How can a small protein hold on to a surface that is oily in one place and charged in the next? This site, on a thiol-disulfide isomerase or thioredoxin from Natrialbaceae, consists largely of loops that mix aromatic rings with serines and acids. Covering nonpolar groups is favorable, but polar groups stripped of water need new partners.

Target sequence: MRNAALTRRGLVALAATTSLSGCLGLFSGIAGNNIPSSVPPDLRHESLGVVGEESMDLVTDADLTLVYFFATWCGPCEPQLESLHEVREEYDSETLAMRAISPEDEEGLVTDYWDDEGADWPAGIDPDSDVHDEFGVSVYPSIVIVDSDGDVRWHTSGNTGADDITDAIDAELE

Starting minibinder, 79 residues: GAREIFDRYLEVAETQTLNDDEKFRLSAAFADELRRSVEAHGELSEKKYKMVVMAFYNLLFANTEEQFERAKHFIYKLL

Predicted structure:
């Protein structure tokens, strides 16, 4: 039996000394993204290679590129990916390219996860944070939409519904 | 350091049945204590700090044992 240094009484005392109003909003203030106005337009990254692809572009010739940041331990990423399946169906590949990036270093785990979720658009891992640093992302799930010049047109964090995402895309396409 | 702080908070998460309010408070307390340690000792970059805090939040609200263990493993690799 592990002896908890923070017992149930210690948990209550610890919570009492951290009188934080608006606890649900605290994490966006402490651990928020820092997304720049643009990313390098020639940015490429290694693909998981499930179908033999070695690399993927993160800024593409499509009108917009959506980059989805996820982790296999992220509960809210499950409904987020369901919404992204709906988004994929609304646009052809020349209008919207989609990419996914995980911070995890276990390639097989992420590959299995991506296969299980049924997404047919490219994914990669970023354990060295090269892509995360360029996009300023540290919150999951996050979505960043860039145009073909690498300019960030829209971004969101947390589970965002398909209608909100497609509304944002449609606004940027006008 | 950061490892010892996480070990203490993880112990609570592994041994206690917590309601959502207690999970939010534990997560906030972890973030505050880790922030103070990082400010004092510089053991994590700002980016790693943010990832660890977010992963600990997801650990507390994990839907499955597998998600819990994956979040734990991820945090240890950053620390």
């Amino acid at each position: 039996m592990r002896n908890a240094a923070l017992t149930r009484r210690g948990l209550v005392a610890l919570a009492a000394t951290t009188s934080l109003s608006g606890c649900l909003g605290l994490f966006s203030g402490i651990a928020g993204n820092n997304i720049p106005s643009s990313v390098p337009p020639d940015l490429r990254h290694e693909s998981l290679g499930v179908v033999g692809e070695e690399s993927m572009d993160l800024v593409t010739d499509a009108d917009l590129t959506l980059v989805y940041f996820f982790a296999t331990w992220c509960g809210p990423c499950e409904p987020q990916l369901e919404s992204l399946h709906e988004v994929r169906e609304e646009y052809d590949s020349e209008t919207l390219a989609m990419r996914a990036i995980s911070p995890e270093d276990e390639e097989g785990l992420v590959t299995d996860y991506w296969d299980d979720e049924g997404a047919d658009w490219p994914a990669g891992i970023d354990p060295d944070s090269d892509v995360h640093d360029e996009f300023g992302v540290s919150v999951y799930p996050s979505i960043v939409i860039v145009d073909s010049d690498g300019d960030v047109r829209w971004h969101t964090s947390g589970n965002t519904g398909a209608d909100d995402i497609t509304d944002a895309i449609d606004a940027e396409l006008e | 350091g950061a490892r010892e702080i996480f070990d203490r908070y993880l112990e609570v998460a592994e041994t206690q049945t917590l309601n959502d309010d207690e999970k939010f408070r534990l997560s906030a307390a972890f973030a505050d204590e880790l922030r103070r340690s990082v400010e004092a000792h510089g053991e994590l970059s700002e980016k790693k700090y943010k990832m660890v805090v977010m992963a600990f939040y997801n650990l507390l609200f994990a839907n499955t044992e597998e998600q819990f263990e994956r979040a734990k493993h991820f945090i240890y690799k950053l620390l």

Every structure and binding outcome here is a computer prediction, not a measurement. Each round changes the working design, the best binder so far.

## Round 1: M51R and F74Q

Binder Met51 rests against target His132 and Ser138, and binder Phe74 against target Trp73 and Pro103. What happens when M51R and F74Q make both polar?

Predicted affinity falls sharply, and no reliable pose emerges. Lost nonpolar contact is a plausible cause, though either change could be responsible.

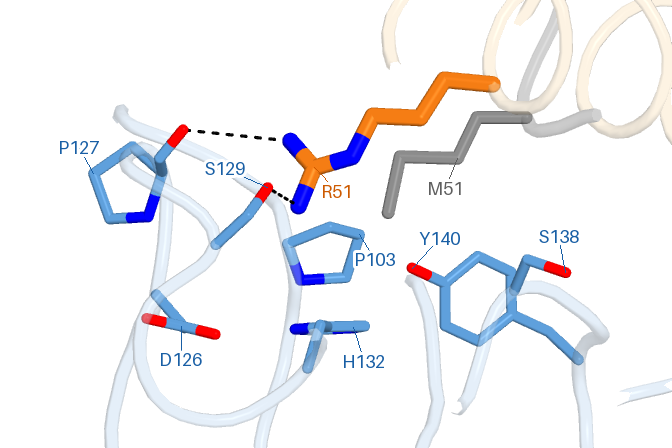
M51R near target His132, Ser138 and Tyr140, with the old side chain gray, the new one orange and target residues blue. Throughout, dashed lines are the polar contacts of just the one model drawn; the text goes by what most predictions agree on, which may be fewer bonds.

## Round 2: Q67E and F74N

Binder Gln67 hydrogen-bonds to target Glu78. How does Q67E fare alongside F74N, which replaces the ring beside target Trp73?

The variant is predicted to bind far worse, and its placement is uncertain. Repulsion between acids, the missing ring, or both may be to blame.

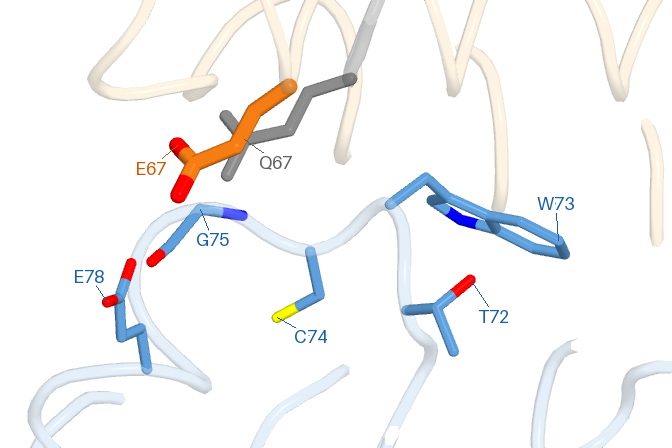
Q67E near target Trp73 and Glu78.

## Round 3: K47R

Binder Lys47 hydrogen-bonds to target Ser129 and forms a salt bridge with target Asp133. Does K47R, offering a broader charged group, matter?

Predicted affinity holds about steady, so lysine stays. Arginine keeps the bridge but trades the serine bond for one to the backbone of target Val137, apparently an even exchange.

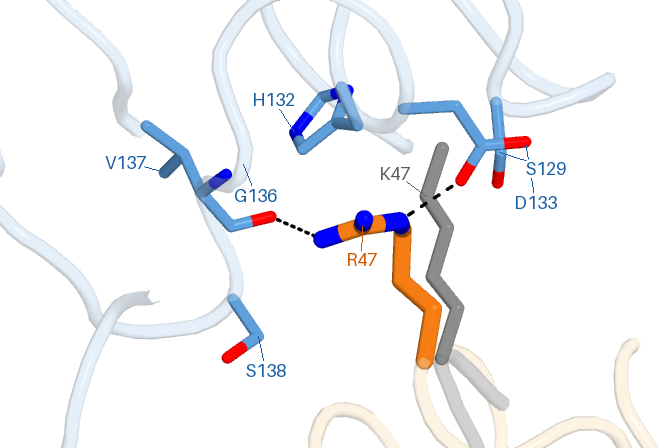
K47R near target Ser129, Asp133 and Val137.

## Round 4: H73K

Binder His73 hydrogen-bonds to target Glu106. What does a full positive charge, through H73K, do here?

Predicted binding is essentially unchanged, and histidine remains. Lysine makes a salt bridge with that glutamate, but the binder loses contacts with target Arg8, perhaps offsetting any gain.

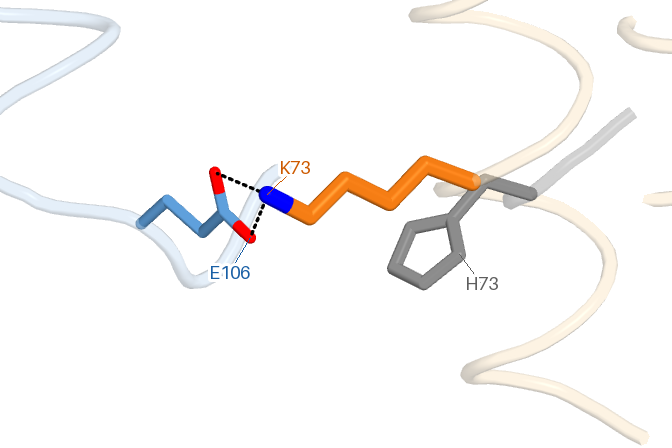
H73K beside target Glu106.

## Round 5: Y57F and A71K

Binder Tyr57 touches target Phe27, and binder Ala71 touches target Trp73. What follows from Y57F with A71K?

The pair is predicted to impair binding severely, leaving no dependable pose. A long, charged lysine probably fits poorly against the tryptophan, although the lost tyrosine hydroxyl may also count.

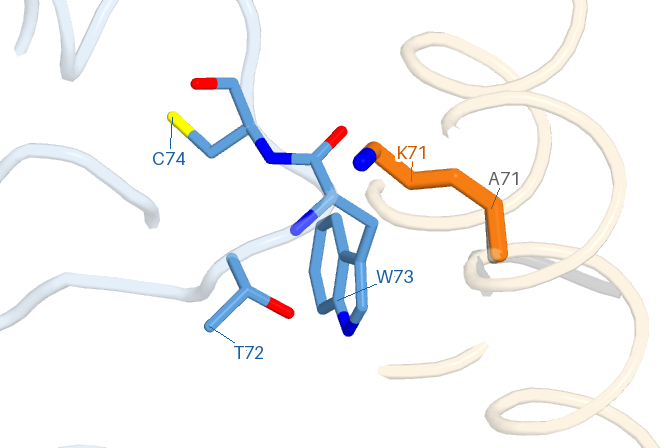
A71K, overlaid on the earlier pose, near target Thr72, Trp73 and Cys74.

## Round 6: E14L and A28Y

Binder Glu14 has no lasting target contact, and binder Ala28 only grazes target Leu26. Do E14L and A28Y make a difference?

Predicted affinity stays level, and neither is kept. The tyrosine reaches target Leu14 and Leu26, but contacts lost elsewhere, including those with target Arg8, may cancel the benefit.

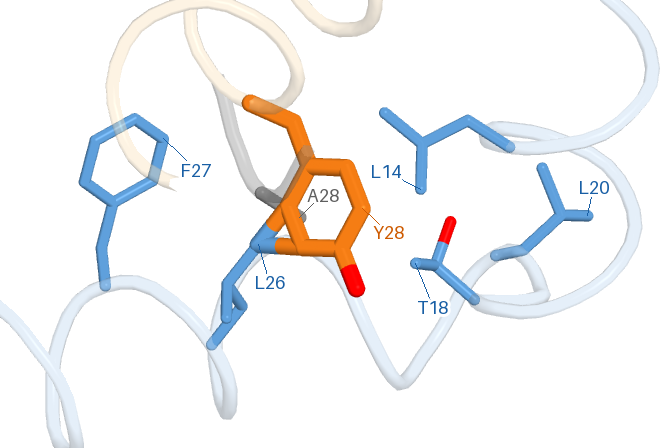
A28Y near target Leu14, Leu26 and Phe27.

## Round 7: Q16D and Q67H

Binder Gln16 lies against target Arg8, while binder Gln67 bonds to target Glu78. What should we expect from Q16D and Q67H?

The variant is predicted to bind about as well, so both glutamines stay. Histidine preserves the hydrogen bond, and aspartate forms a salt bridge with the arginine, possibly balanced by lost contacts with target Leu6.

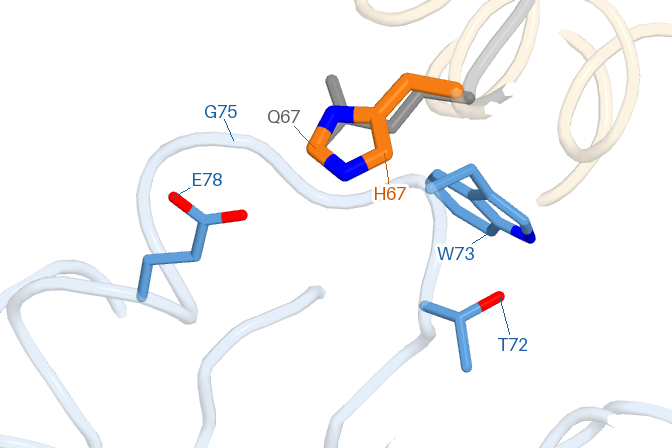
Q67H near target Trp73 and Glu78.

## Round 8: V53A and F74M

Binder Val53 has no consistent partner, whereas binder Phe74 meets target Trp73 and Pro103. V53A and F74M keep both nonpolar; how does the design respond?

Predicted affinity decreases steeply, with no trustworthy pose. Flexible methionine may be a poor substitute for a flat ring, but trimming the valine could also contribute.

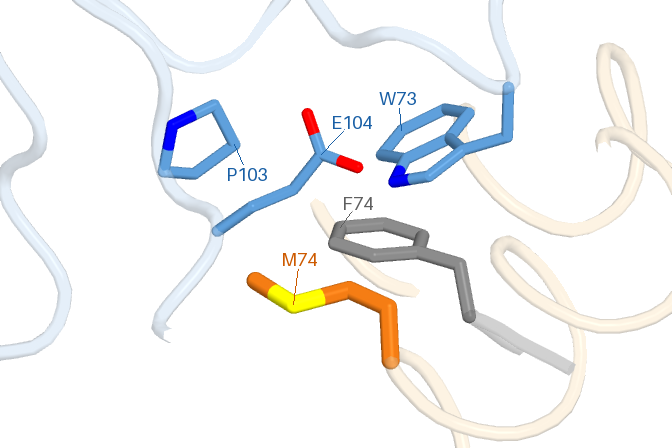
F74M near target Trp73, Pro103 and Glu104.

## Round 9: K50N

Binder Lys50 bonds to the backbone of target Gly32 and touches target Ser138. What comes of K50N, which is shorter and neutral?

The change is predicted to improve binding and enters the working design. Asparagine hydrogen-bonds to target Ser138, while binder Arg35 and Asn58 gain bonds to the target backbone. A compact amide seems to suit these loops.

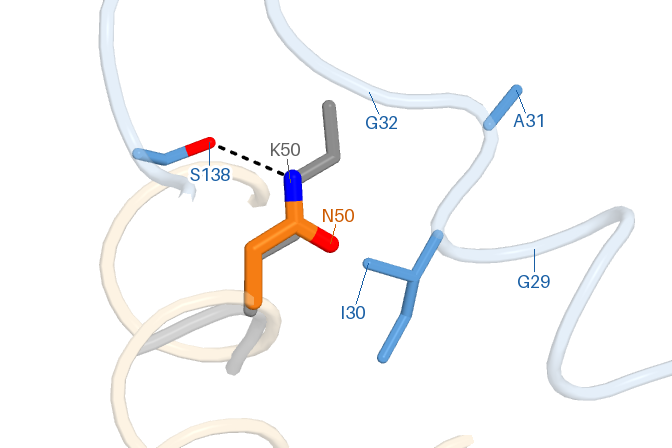
K50N near target Ile30, Gly32 and Ser138.

## Round 10: F74A

Binder Phe74 now contacts target Trp73, Pro103 and Glu104. What does F74A do on its own?

It is predicted to diminish binding. Alanine reaches only the tryptophan, the binder shifts, and hydrogen bonds to target Ser129 and Ser138 disappear. The ring likely helps position the wider interface.

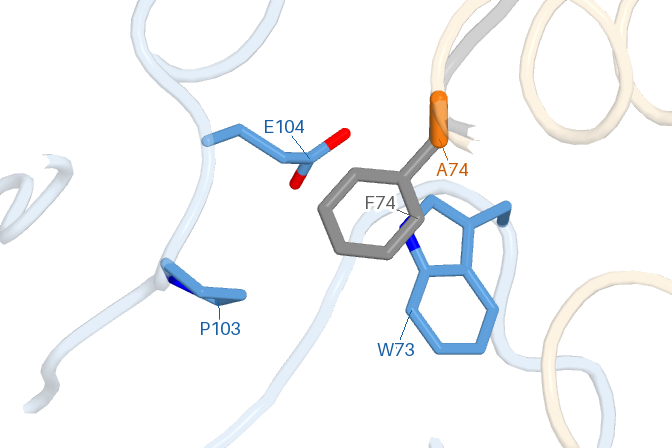
F74A near target Trp73, Pro103 and Glu104.

## Round 11: L18M and A55G

Binder Leu18 sits in a loop without a regular target partner, and binder Ala55 leans on target Trp73. Where do L18M and A55G lead?

Predicted affinity falls. The pose moves, methionine finds no partner, and glycine scarcely reaches the tryptophan. Glycine removes a methyl group and tends to loosen helices, making it the likelier cause.

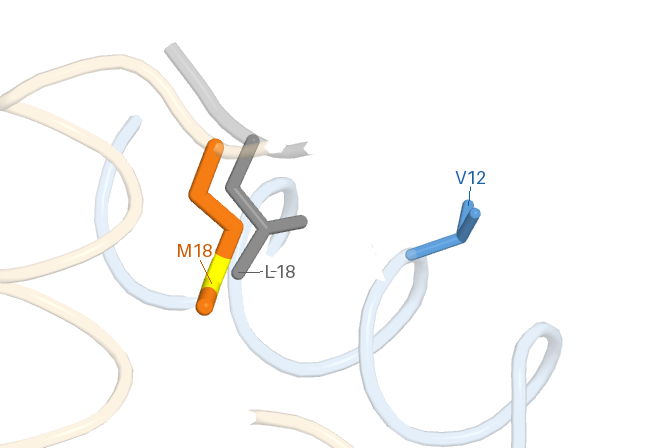
L18M with target Val12.

## Round 12: R25E

Binder Arg25 lies against target Ala15. What if R25E reverses its charge?

Predicted binding hardly moves, and arginine is retained. Glutamate makes no persistent contact, suggesting that this position contributes little.

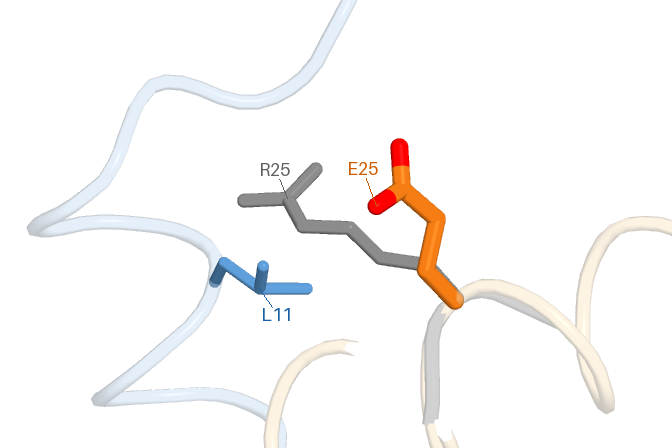
R25E near target Leu11, with the old binder overlaid on the new pose.

## Round 13: N58H and R70F

Binder Asn58 touches target Trp73 and bonds to the backbone of target Gly75; binder Arg70 meets target Thr72, Trp73 and Leu109. How do two new rings, N58H and R70F, fare?

Predicted affinity is much the same, so neither carries forward. Phenylalanine keeps arginine's neighbors, and histidine bonds to the backbone of target Tyr140. The pose shifts, however, and losing bonds to target Ser129 and Ser138 may offset the gains.

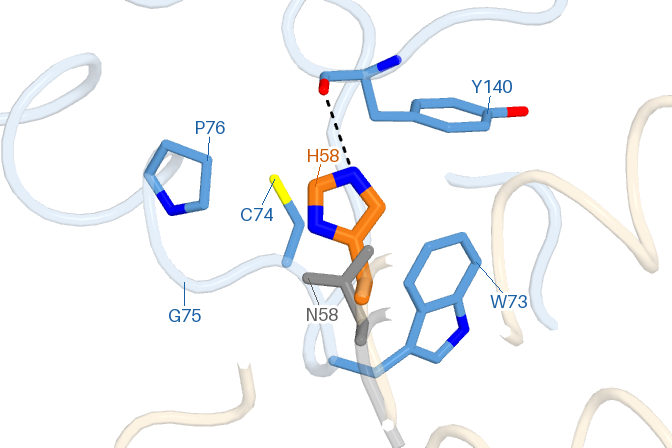
N58H near target Trp73, Pro76 and Tyr140.

## Round 14: K47R and M51Q

Binder Lys47 bonds to target Ser129, and binder Met51 contacts target His132, Ser138 and Tyr140. What does K47R do together with M51Q?

Predicted affinity rises greatly, and both join the working design. Arginine keeps the serine bond, touches target Ser138 and forms a salt bridge with target Asp133, while glutamine hydrogen-bonds to target Tyr140. Since K47R alone is neutral in round 3, any benefit from it may depend on binder Gln51 or Asn50.

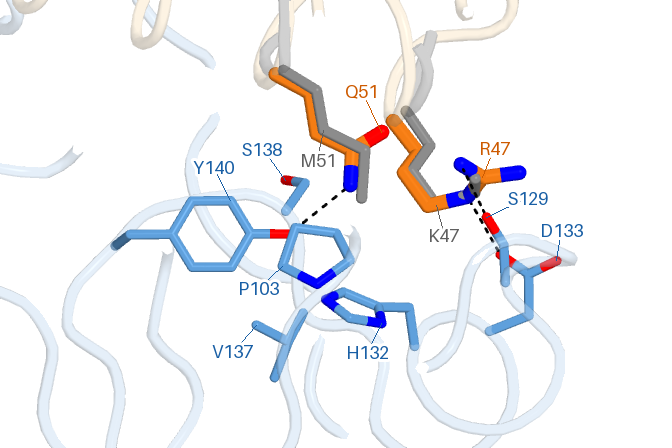
K47R and M51Q near target Ser129, Asp133, Ser138 and Tyr140.

## Round 15: Q51M and M54I

Binder Gln51 bonds to target Tyr140, and binder Met54 covers target Val139 and Tyr140. What is the effect of Q51M with M54I?

This variant is predicted to bind much worse. The restored methionine touches target His132 but lacks the hydrogen bond, and branched isoleucine only brushes the target. Either loss could explain the result.

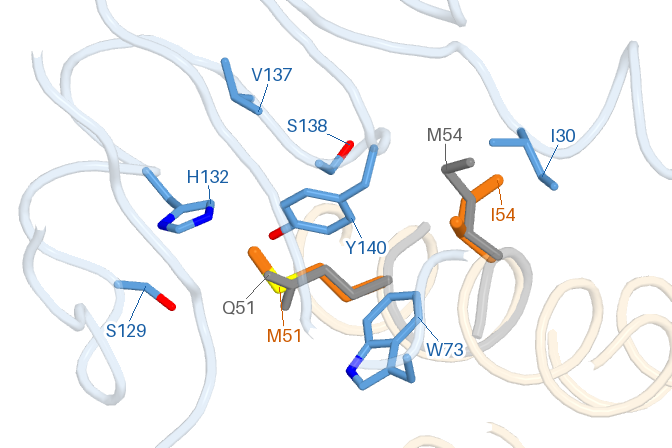
M54I and Q51M near target Trp73, His132, Ser138 and Tyr140.

## Round 16: R8K and R47K

Binder Arg8 now has no stable contact, while binder Arg47 engages target Ser129, Asp133 and Ser138. Do R8K and R47K, which preserve charge, alter anything?

Together they are predicted to diminish binding greatly. Binder Lys8 has no partner either, and binder Lys47 keeps only the bond to target Ser129. The lost salt bridge points toward position 47, though the pairing prevents certainty.

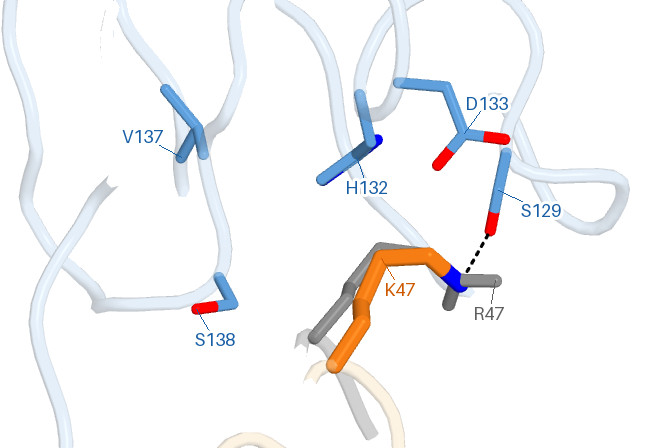
R47K near target Ser129, Asp133 and Ser138.

## What the target asks of a binder

The best design overall comes from round 14. It carries K47R, K50N and M51Q and is predicted to bind far better than the start.

Final sequence: GAREIFDRYLEVAETQTLNDDEKFRLSAAFADELRRSVEAHGELSERKYNQVVMAFYNLLFANTEEQFERAKHFIYKLL

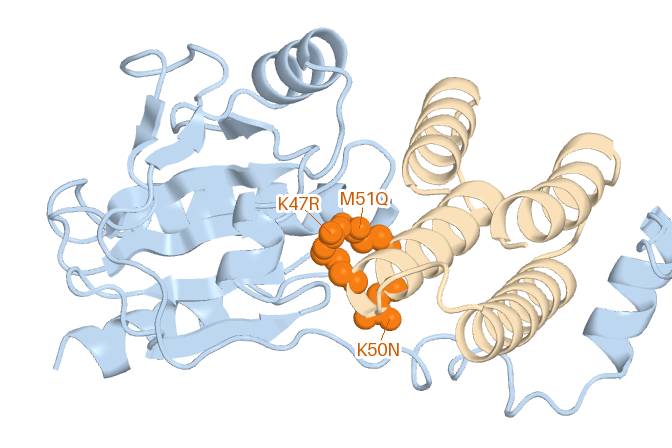
The final complex, with the target pale blue, the binder pale orange and the side chains from K47R, K50N and M51Q as orange spheres.

On the binder's third helix, the predictions favor a polar cluster: arginine at 47 for target Ser129 and Asp133, a short amide at 50 for target Ser138, and a longer amide at 51 for target Tyr140. Around target Trp73, they favor an aromatic ring at binder position 74. Paired changes suggest, less firmly, keeping small alanines at binder positions 55 and 71 and a flexible methionine at 54.

The predictions argue against removing that ring, crowding the tryptophan with a long charged side chain, or treating lysine and arginine as interchangeable in the finished cluster. Extra contacts elsewhere bring little predicted benefit when existing ones are lost in exchange.